The binder covers a patch of helix, strand and loop on UPF0235 protein A2511_10715, a bacterial protein. The binder is a nanobody, and its three variable loops are called CDR1, CDR2 and CDR3. Every structure and binding outcome below is a computer prediction, and none is measured.

Target sequence: MDCLHLEKDGSITILIYVQPRSSKTAIQGFHAGALKLCTTAPPVDGKANTAITQFIAKFFGIPKSGVTLKKGDQSRHKSFSLKGLTLDQAQAALAEI

Starting binder: QVQLQESGGGLVQAGGSLRLSCAASGSTSSINVLGWYRQAPGKQRELVAAIYKGGGTDYANSVKGRFTISRDNAANTVYLQMNSLKPEDTAVYYCNVDTFAGGILLGDYWGQGTQVTVSS

Residues are numbered sequentially along each chain, not by an antibody scheme. On the target, the patch includes helical F55, K58, F59 and E96, strand residues A26 and I27, and loop residues K24, G61, I62 and P63. Every replacement is made in the binder and compared with the running best. At first this is the starting design, which the model cannot place reliably on the target.

Trial 1 makes G102->R in CDR3, where the glycine has no contacts that can be assigned. As a result, predicted affinity decreases. The variant's placement is also uncertain, so no particular interaction can be blamed.

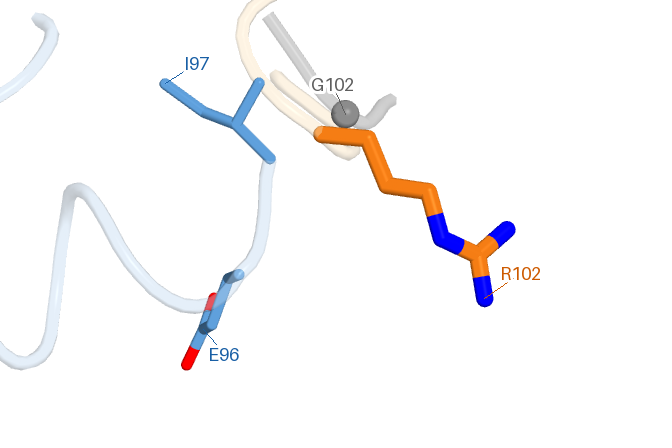
Binder replacement G102->R with target E96 and I97; in the close-ups the old side chain is gray, the new one orange and the target's residues blue. These views use one predicted model apiece and draw its polar contacts as dashes; only those that persist from model to model count as bonds in the text.

Trial 2 makes L105->T in CDR3, at a leucine whose partners are likewise unknown. After this replacement, the binder is predicted to hold the target more loosely than the running best does. Its position remains unresolved. Threonine is shorter and more polar than leucine, so a loss of hydrophobic surface may contribute.

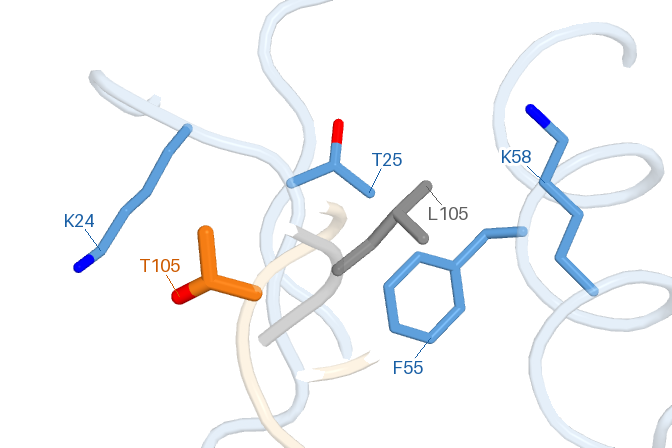
L105->T with target K24, T25, F55 and K58.

Trial 3 makes G103->A at another CDR3 glycine without defined contacts. Introduced into this binder, it is a predicted setback for binding. No reliable complex emerges, but even a methyl group narrows the backbone shapes open to glycine, and this loop may need one of them.

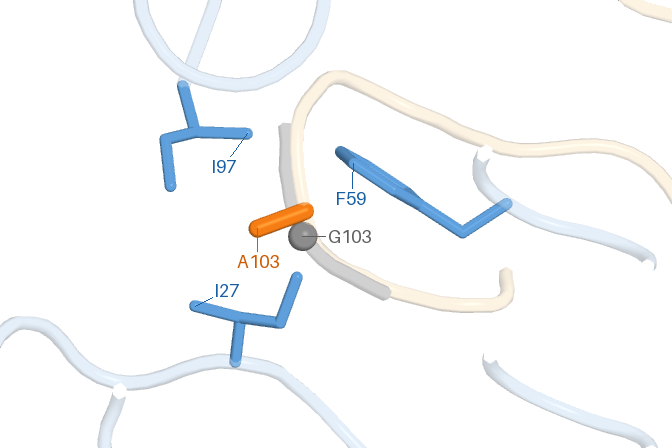
G103->A with target I27, F59 and I97.

Trial 4 makes G56->S in CDR2, again with no established partner for the old residue. The variant's affinity is expected to sink below that of the running best. The model still cannot settle on a binding position, which leaves the cause open.

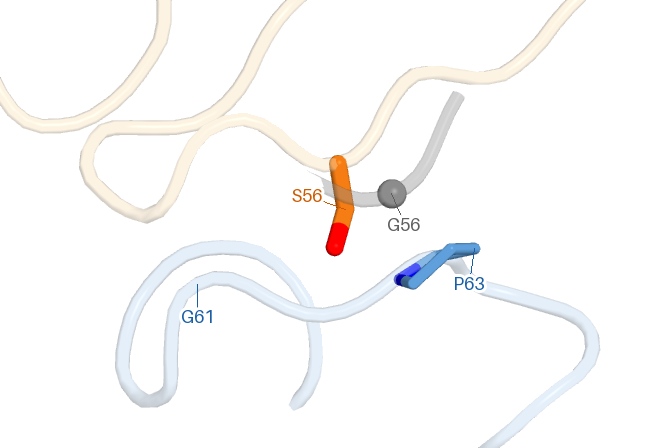
G56->S with target G61 and P63.

Trial 5 returns to G103, its contacts still undefined, with G103->S. With serine installed, the design is predicted to be an inferior binder. Its placement stays doubtful, and a small polar side chain seems to rescue nothing that alanine loses.

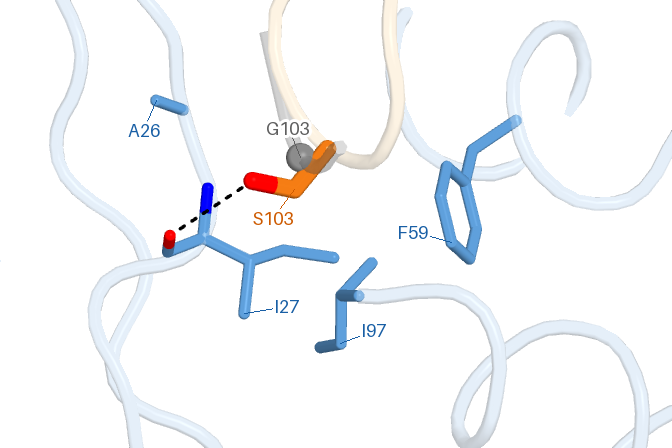
G103->S with target A26, I27, F59 and I97.

Trial 6 tests G103->P at the same glycine. The model predicts impaired binding to the target, again without a dependable complex. Proline both restricts the backbone and removes its amide hydrogen, and either change could disfavor the shape this loop needs.

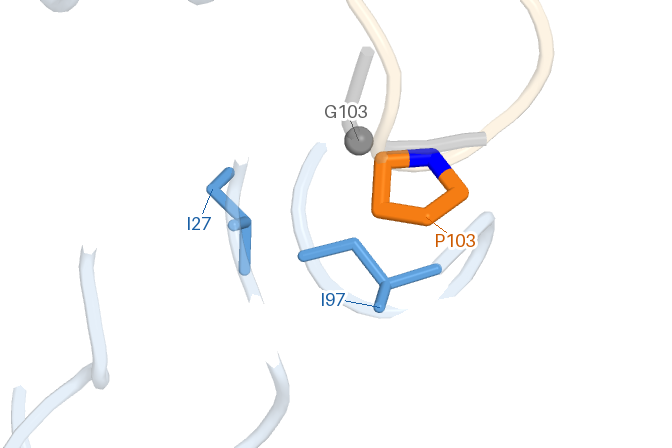
G103->P with target I27 and I97.

Trial 7 tests G103->N, also from the unplaced starting design. As a result, computed affinity decreases, and the interface remains undefined. Asparagine often substitutes for glycine in tight turns, so its failure here suggests that lack of room may matter as well as backbone shape.

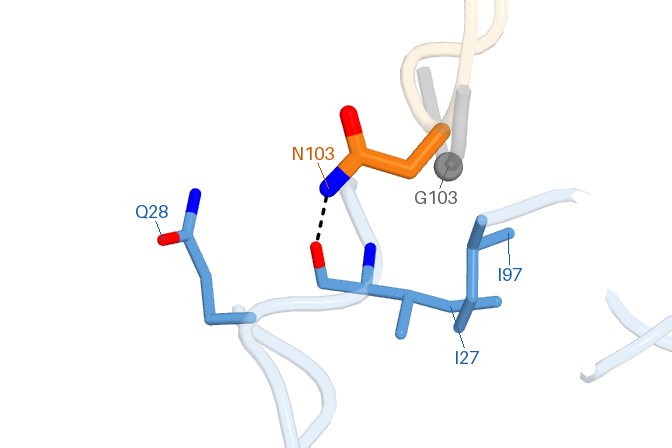
G103->N with target I27, Q28 and I97.

Trial 8 makes Y52->F in CDR2, removing the hydroxyl from a tyrosine with no assignable partners. After this replacement, the binder is expected to hold on more loosely than the running best does. The hydroxyl may be useful, but the complex is too uncertain to show how.

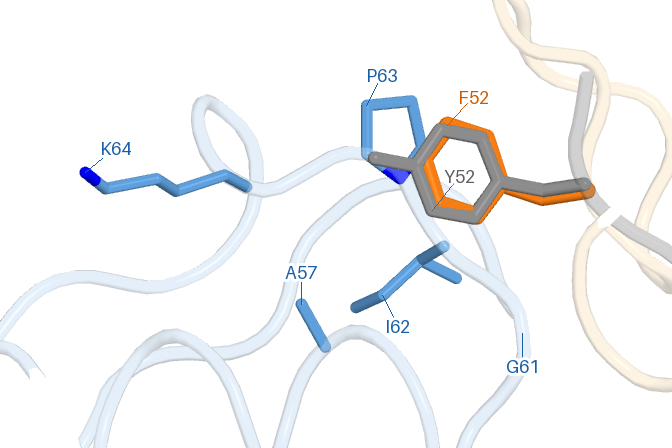
Y52->F with target A57, G61, I62, P63 and K64.

Trial 9 makes G54->A at a CDR2 glycine that also lacks defined contacts. Introduced into this binder, it is a large predicted improvement for binding. The model now places the binder with confidence, and the backbone of A54 forms a hydrogen bond with the backbone of target G61. Because that bond does not involve the new methyl group, alanine plausibly helps by steadying CDR2 in a shape that matches the target loop. G54->A is carried forward in the new running best.

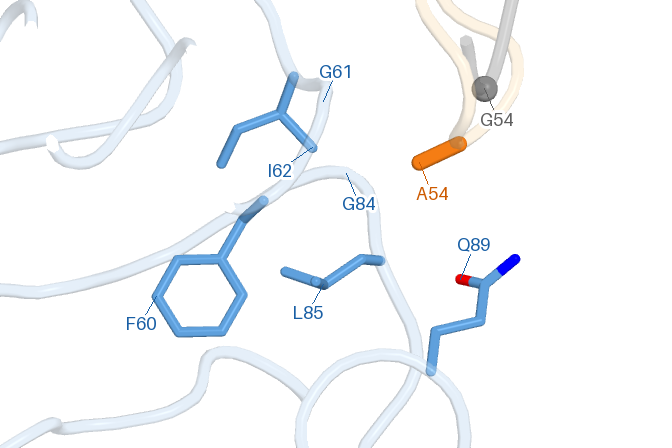
G54->A with target F60, G61, I62, G84, L85 and Q89.

Trial 10 repeats L105->T on this background, where the leucine grazes target F55. The variant's predicted affinity sinks far below that of the running best, and the binder no longer has a reliable position. Threonine has now fared worse on two backgrounds. Leucine's longer nonpolar side chain may help seat CDR3 against the target helix, although so light a contact does not fully explain the size of the loss.

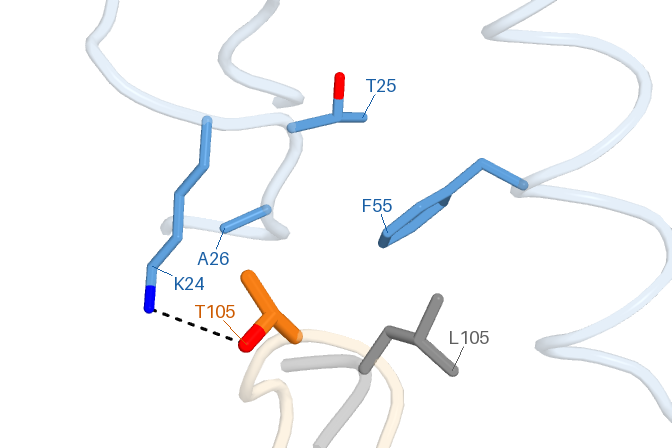
L105->T with target K24, T25, A26 and F55.

Trial 11 makes T28->I in CDR1, where the threonine has no persistent contact with the target. With isoleucine installed, the design is predicted to be a superior binder. I28 makes no lasting contact either, so the contacts do not explain the gain, and an indirect effect on CDR1 shape is only a possibility. The running best now carries T28->I/G54->A.

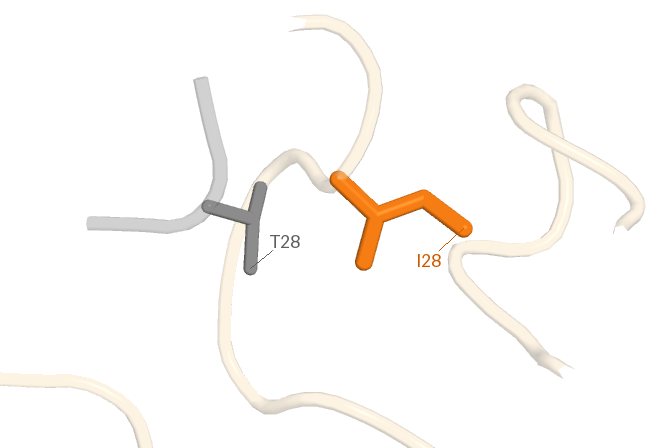
T28->I, with the old binder laid onto the new pose and no target residue close enough to be drawn.

Trial 12 makes F100->Y in CDR3, where the phenylalanine rests against target F55, K58 and F59. The model predicts severely impaired binding and can no longer position the binder with confidence. Two aromatic rings and the hydrocarbon part of a lysine offer a largely nonpolar seat. The added hydroxyl probably crowds that seat or is buried without a hydrogen-bond partner.

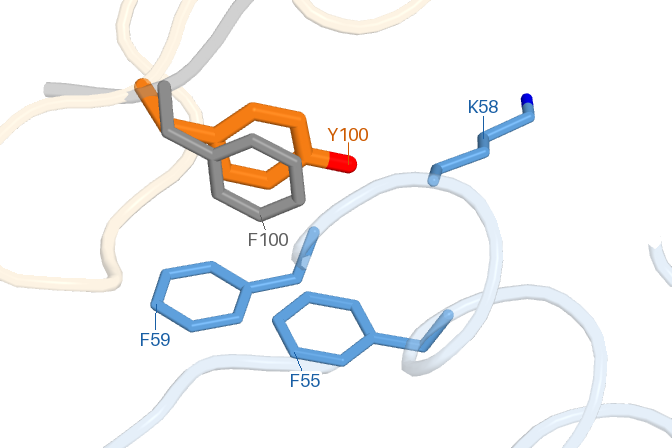
F100->Y with target F55, K58 and F59.

Trial 13 makes G56->V in CDR2, where the glycine just brushes target P63. As a result, predicted affinity decreases sharply. Yet V56 sits against P63, and binder K53 gains a salt bridge with target E96, so the added contacts do not account for the outcome. Serine also fared worse here, which suggests that CDR2 depends on glycine's backbone freedom at this position.

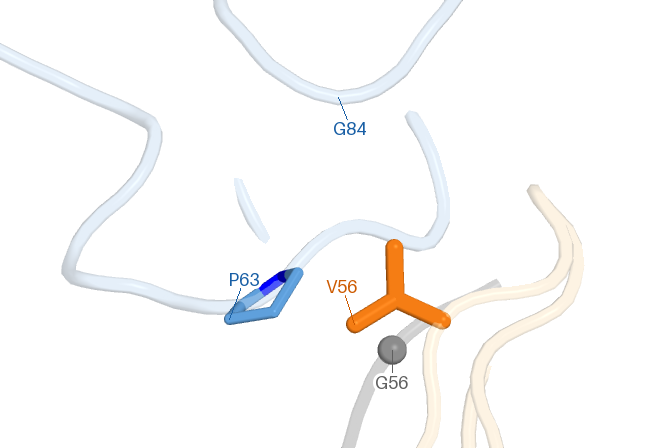
G56->V with target P63 and G84.

Trial 14 makes V33->I in CDR1, where the valine lies against target K58. After this replacement, the binder is predicted to hold the target more loosely than the running best does. I33 keeps the same partner, so no lost contact explains the decline. The extra carbon may be too much for a space that valine already fills.

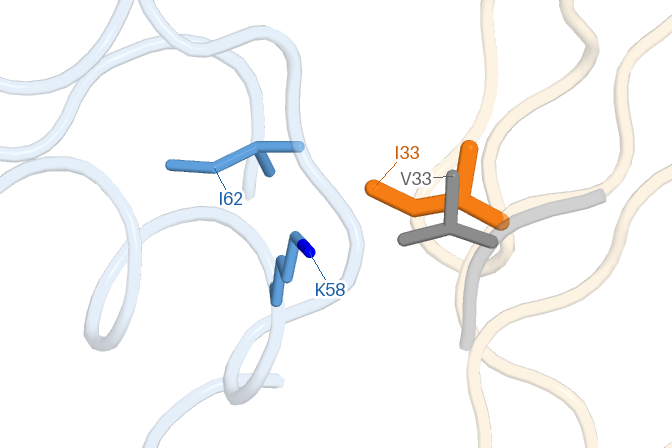
V33->I with target K58 and I62.

Trial 15 makes G103->H, now in a complex where the glycine forms a backbone-to-backbone hydrogen bond with target I27. Introduced into this binder, it is a major predicted setback, and the binding position becomes uncertain. Pairing with a strand requires the two backbones to come close in a particular geometry. Any side chain may hinder that approach, which would also fit the results for alanine, serine, proline and asparagine.

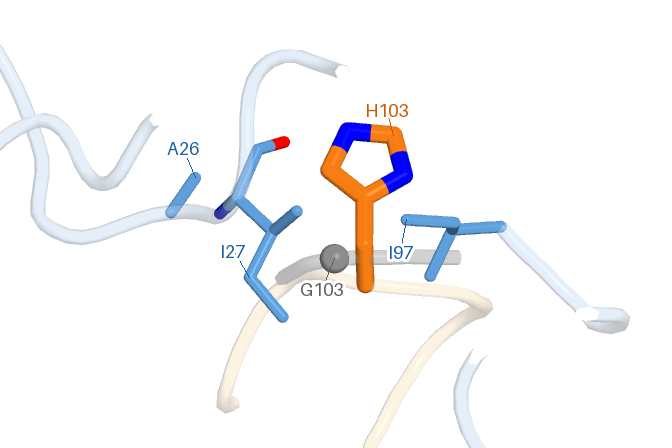
G103->H with target A26, I27 and I97.

Trial 16 makes D58->E in CDR2, where the aspartate lightly contacts target P63 and K64. The variant's affinity is expected to stay about level with that of the running best. E58 has no sustained contact with the target, while the salt bridge between binder K53 and target E96 appears again. The aspartate's contacts seem peripheral, or their loss is offset. The replacement is not kept.

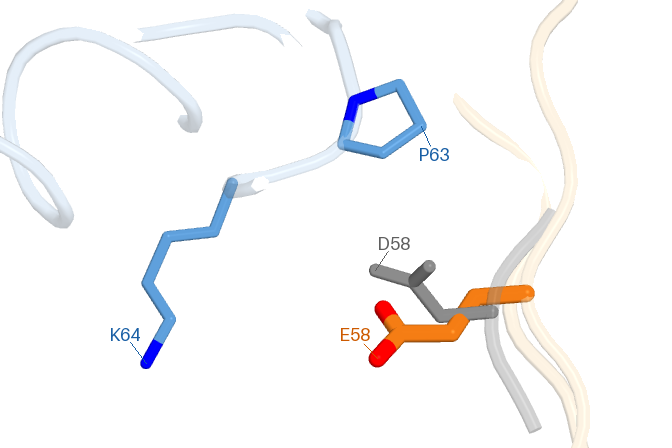
D58->E with target P63 and K64.

Trial 17 makes K53->R in CDR2, where the lysine's backbone is hydrogen-bonded to the backbone of target G61. With arginine installed, the design is predicted to be a roughly equivalent binder. R53 preserves that bond and adds a salt bridge with target E96. The charge pair may bring little net benefit because both partners must give up favorable contact with water. The running best retains lysine.

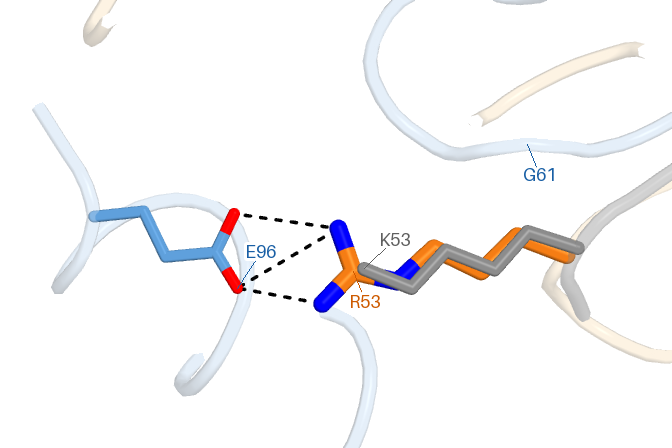
K53->R with target G61 and E96.

Trial 18 makes F100->L, replacing the ring that lies on target F55, K58 and F59. The model predicts greatly impaired binding, with no trustworthy placement. Leucine is nonpolar but smaller than phenylalanine and not flat. Taken with the tyrosine result, this suggests that the site needs the size and shape of an unsubstituted aromatic ring, and that hydrophobicity alone is insufficient.

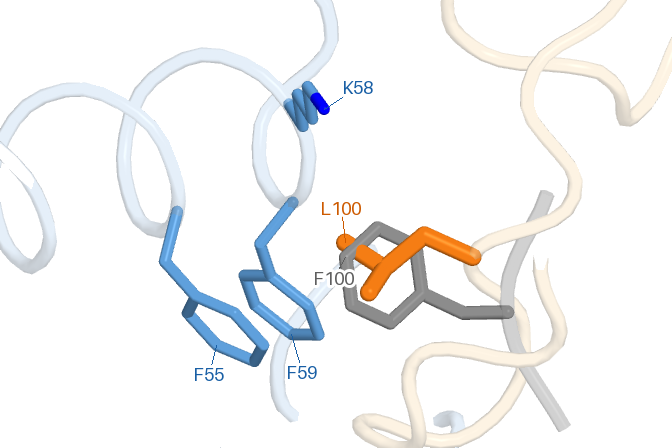
F100->L with target F55, K58 and F59.

Trial 19 makes I104->L in CDR3, where the isoleucine skims target K24 and A26. As a result, predicted affinity holds about steady. L104 makes fuller contact with K24 but no longer reaches A26. This position apparently accepts either of these similarly sized nonpolar side chains, and the running best is unchanged.

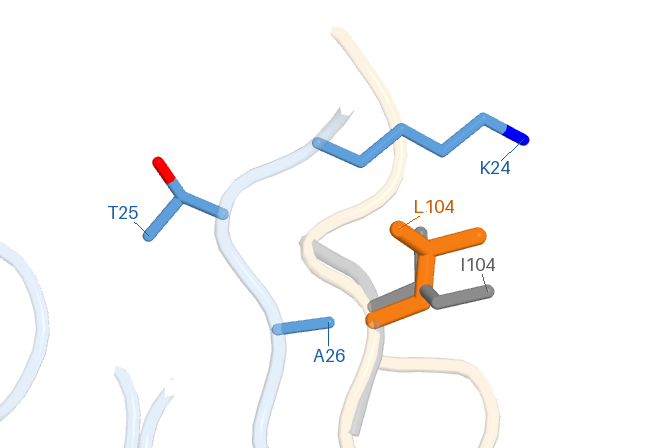
I104->L with target K24, T25 and A26.

The best design overall is T28->I/G54->A. It has a confidently modelled interface and is predicted to bind far better than the starting design, with the larger step coming from G54->A.

Final binder: QVQLQESGGGLVQAGGSLRLSCAASGSISSINVLGWYRQAPGKQRELVAAIYKAGGTDYANSVKGRFTISRDNAANTVYLQMNSLKPEDTAVYYCNVDTFAGGILLGDYWGQGTQVTVSS

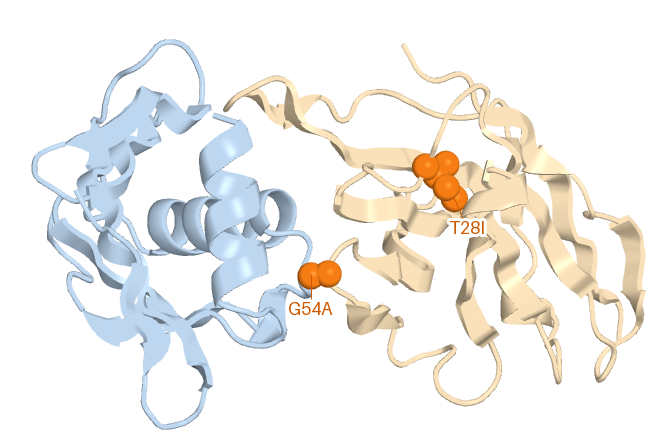
The whole final complex, with the target pale blue, the binder pale orange and the side chains that differ from the start shown as orange spheres.

The predictions favor a binder that grips the target helix bearing F55, K58 and F59 and makes backbone hydrogen bonds on either side of it. Binder F100 meets all three residues and needs to remain phenylalanine among the side chains tested. Target K58 also contacts binder V33 and L105, where valine is favored over isoleucine and leucine over threonine. Binder D98 forms a salt bridge with K58, and N32 hydrogen-bonds to the backbone of target K58 and F59. Neither is varied here, so their importance is inferred from the structure alone.

On one side, target G61 pairs with the backbone of binder residues 53 and 54, while binder Y52 lies along target G61, I62 and P63. Here the predictions favor tyrosine at 52, either lysine or arginine at 53, alanine at 54 and glycine at 56. On the other side, target I27 pairs with binder residue 103, where glycine outperforms every alternative tried. Isoleucine is favored at binder position 28 for no visible reason, while 58 accepts either acidic residue and 104 accepts isoleucine or leucine.

The predictions argue against adding side chains at binder G56 or G103, placing arginine at 102, altering the ring at 100 or trading L105 for a small polar residue. They also give no reason to pursue a salt bridge with target E96, which appears in several variants without any gain in predicted binding.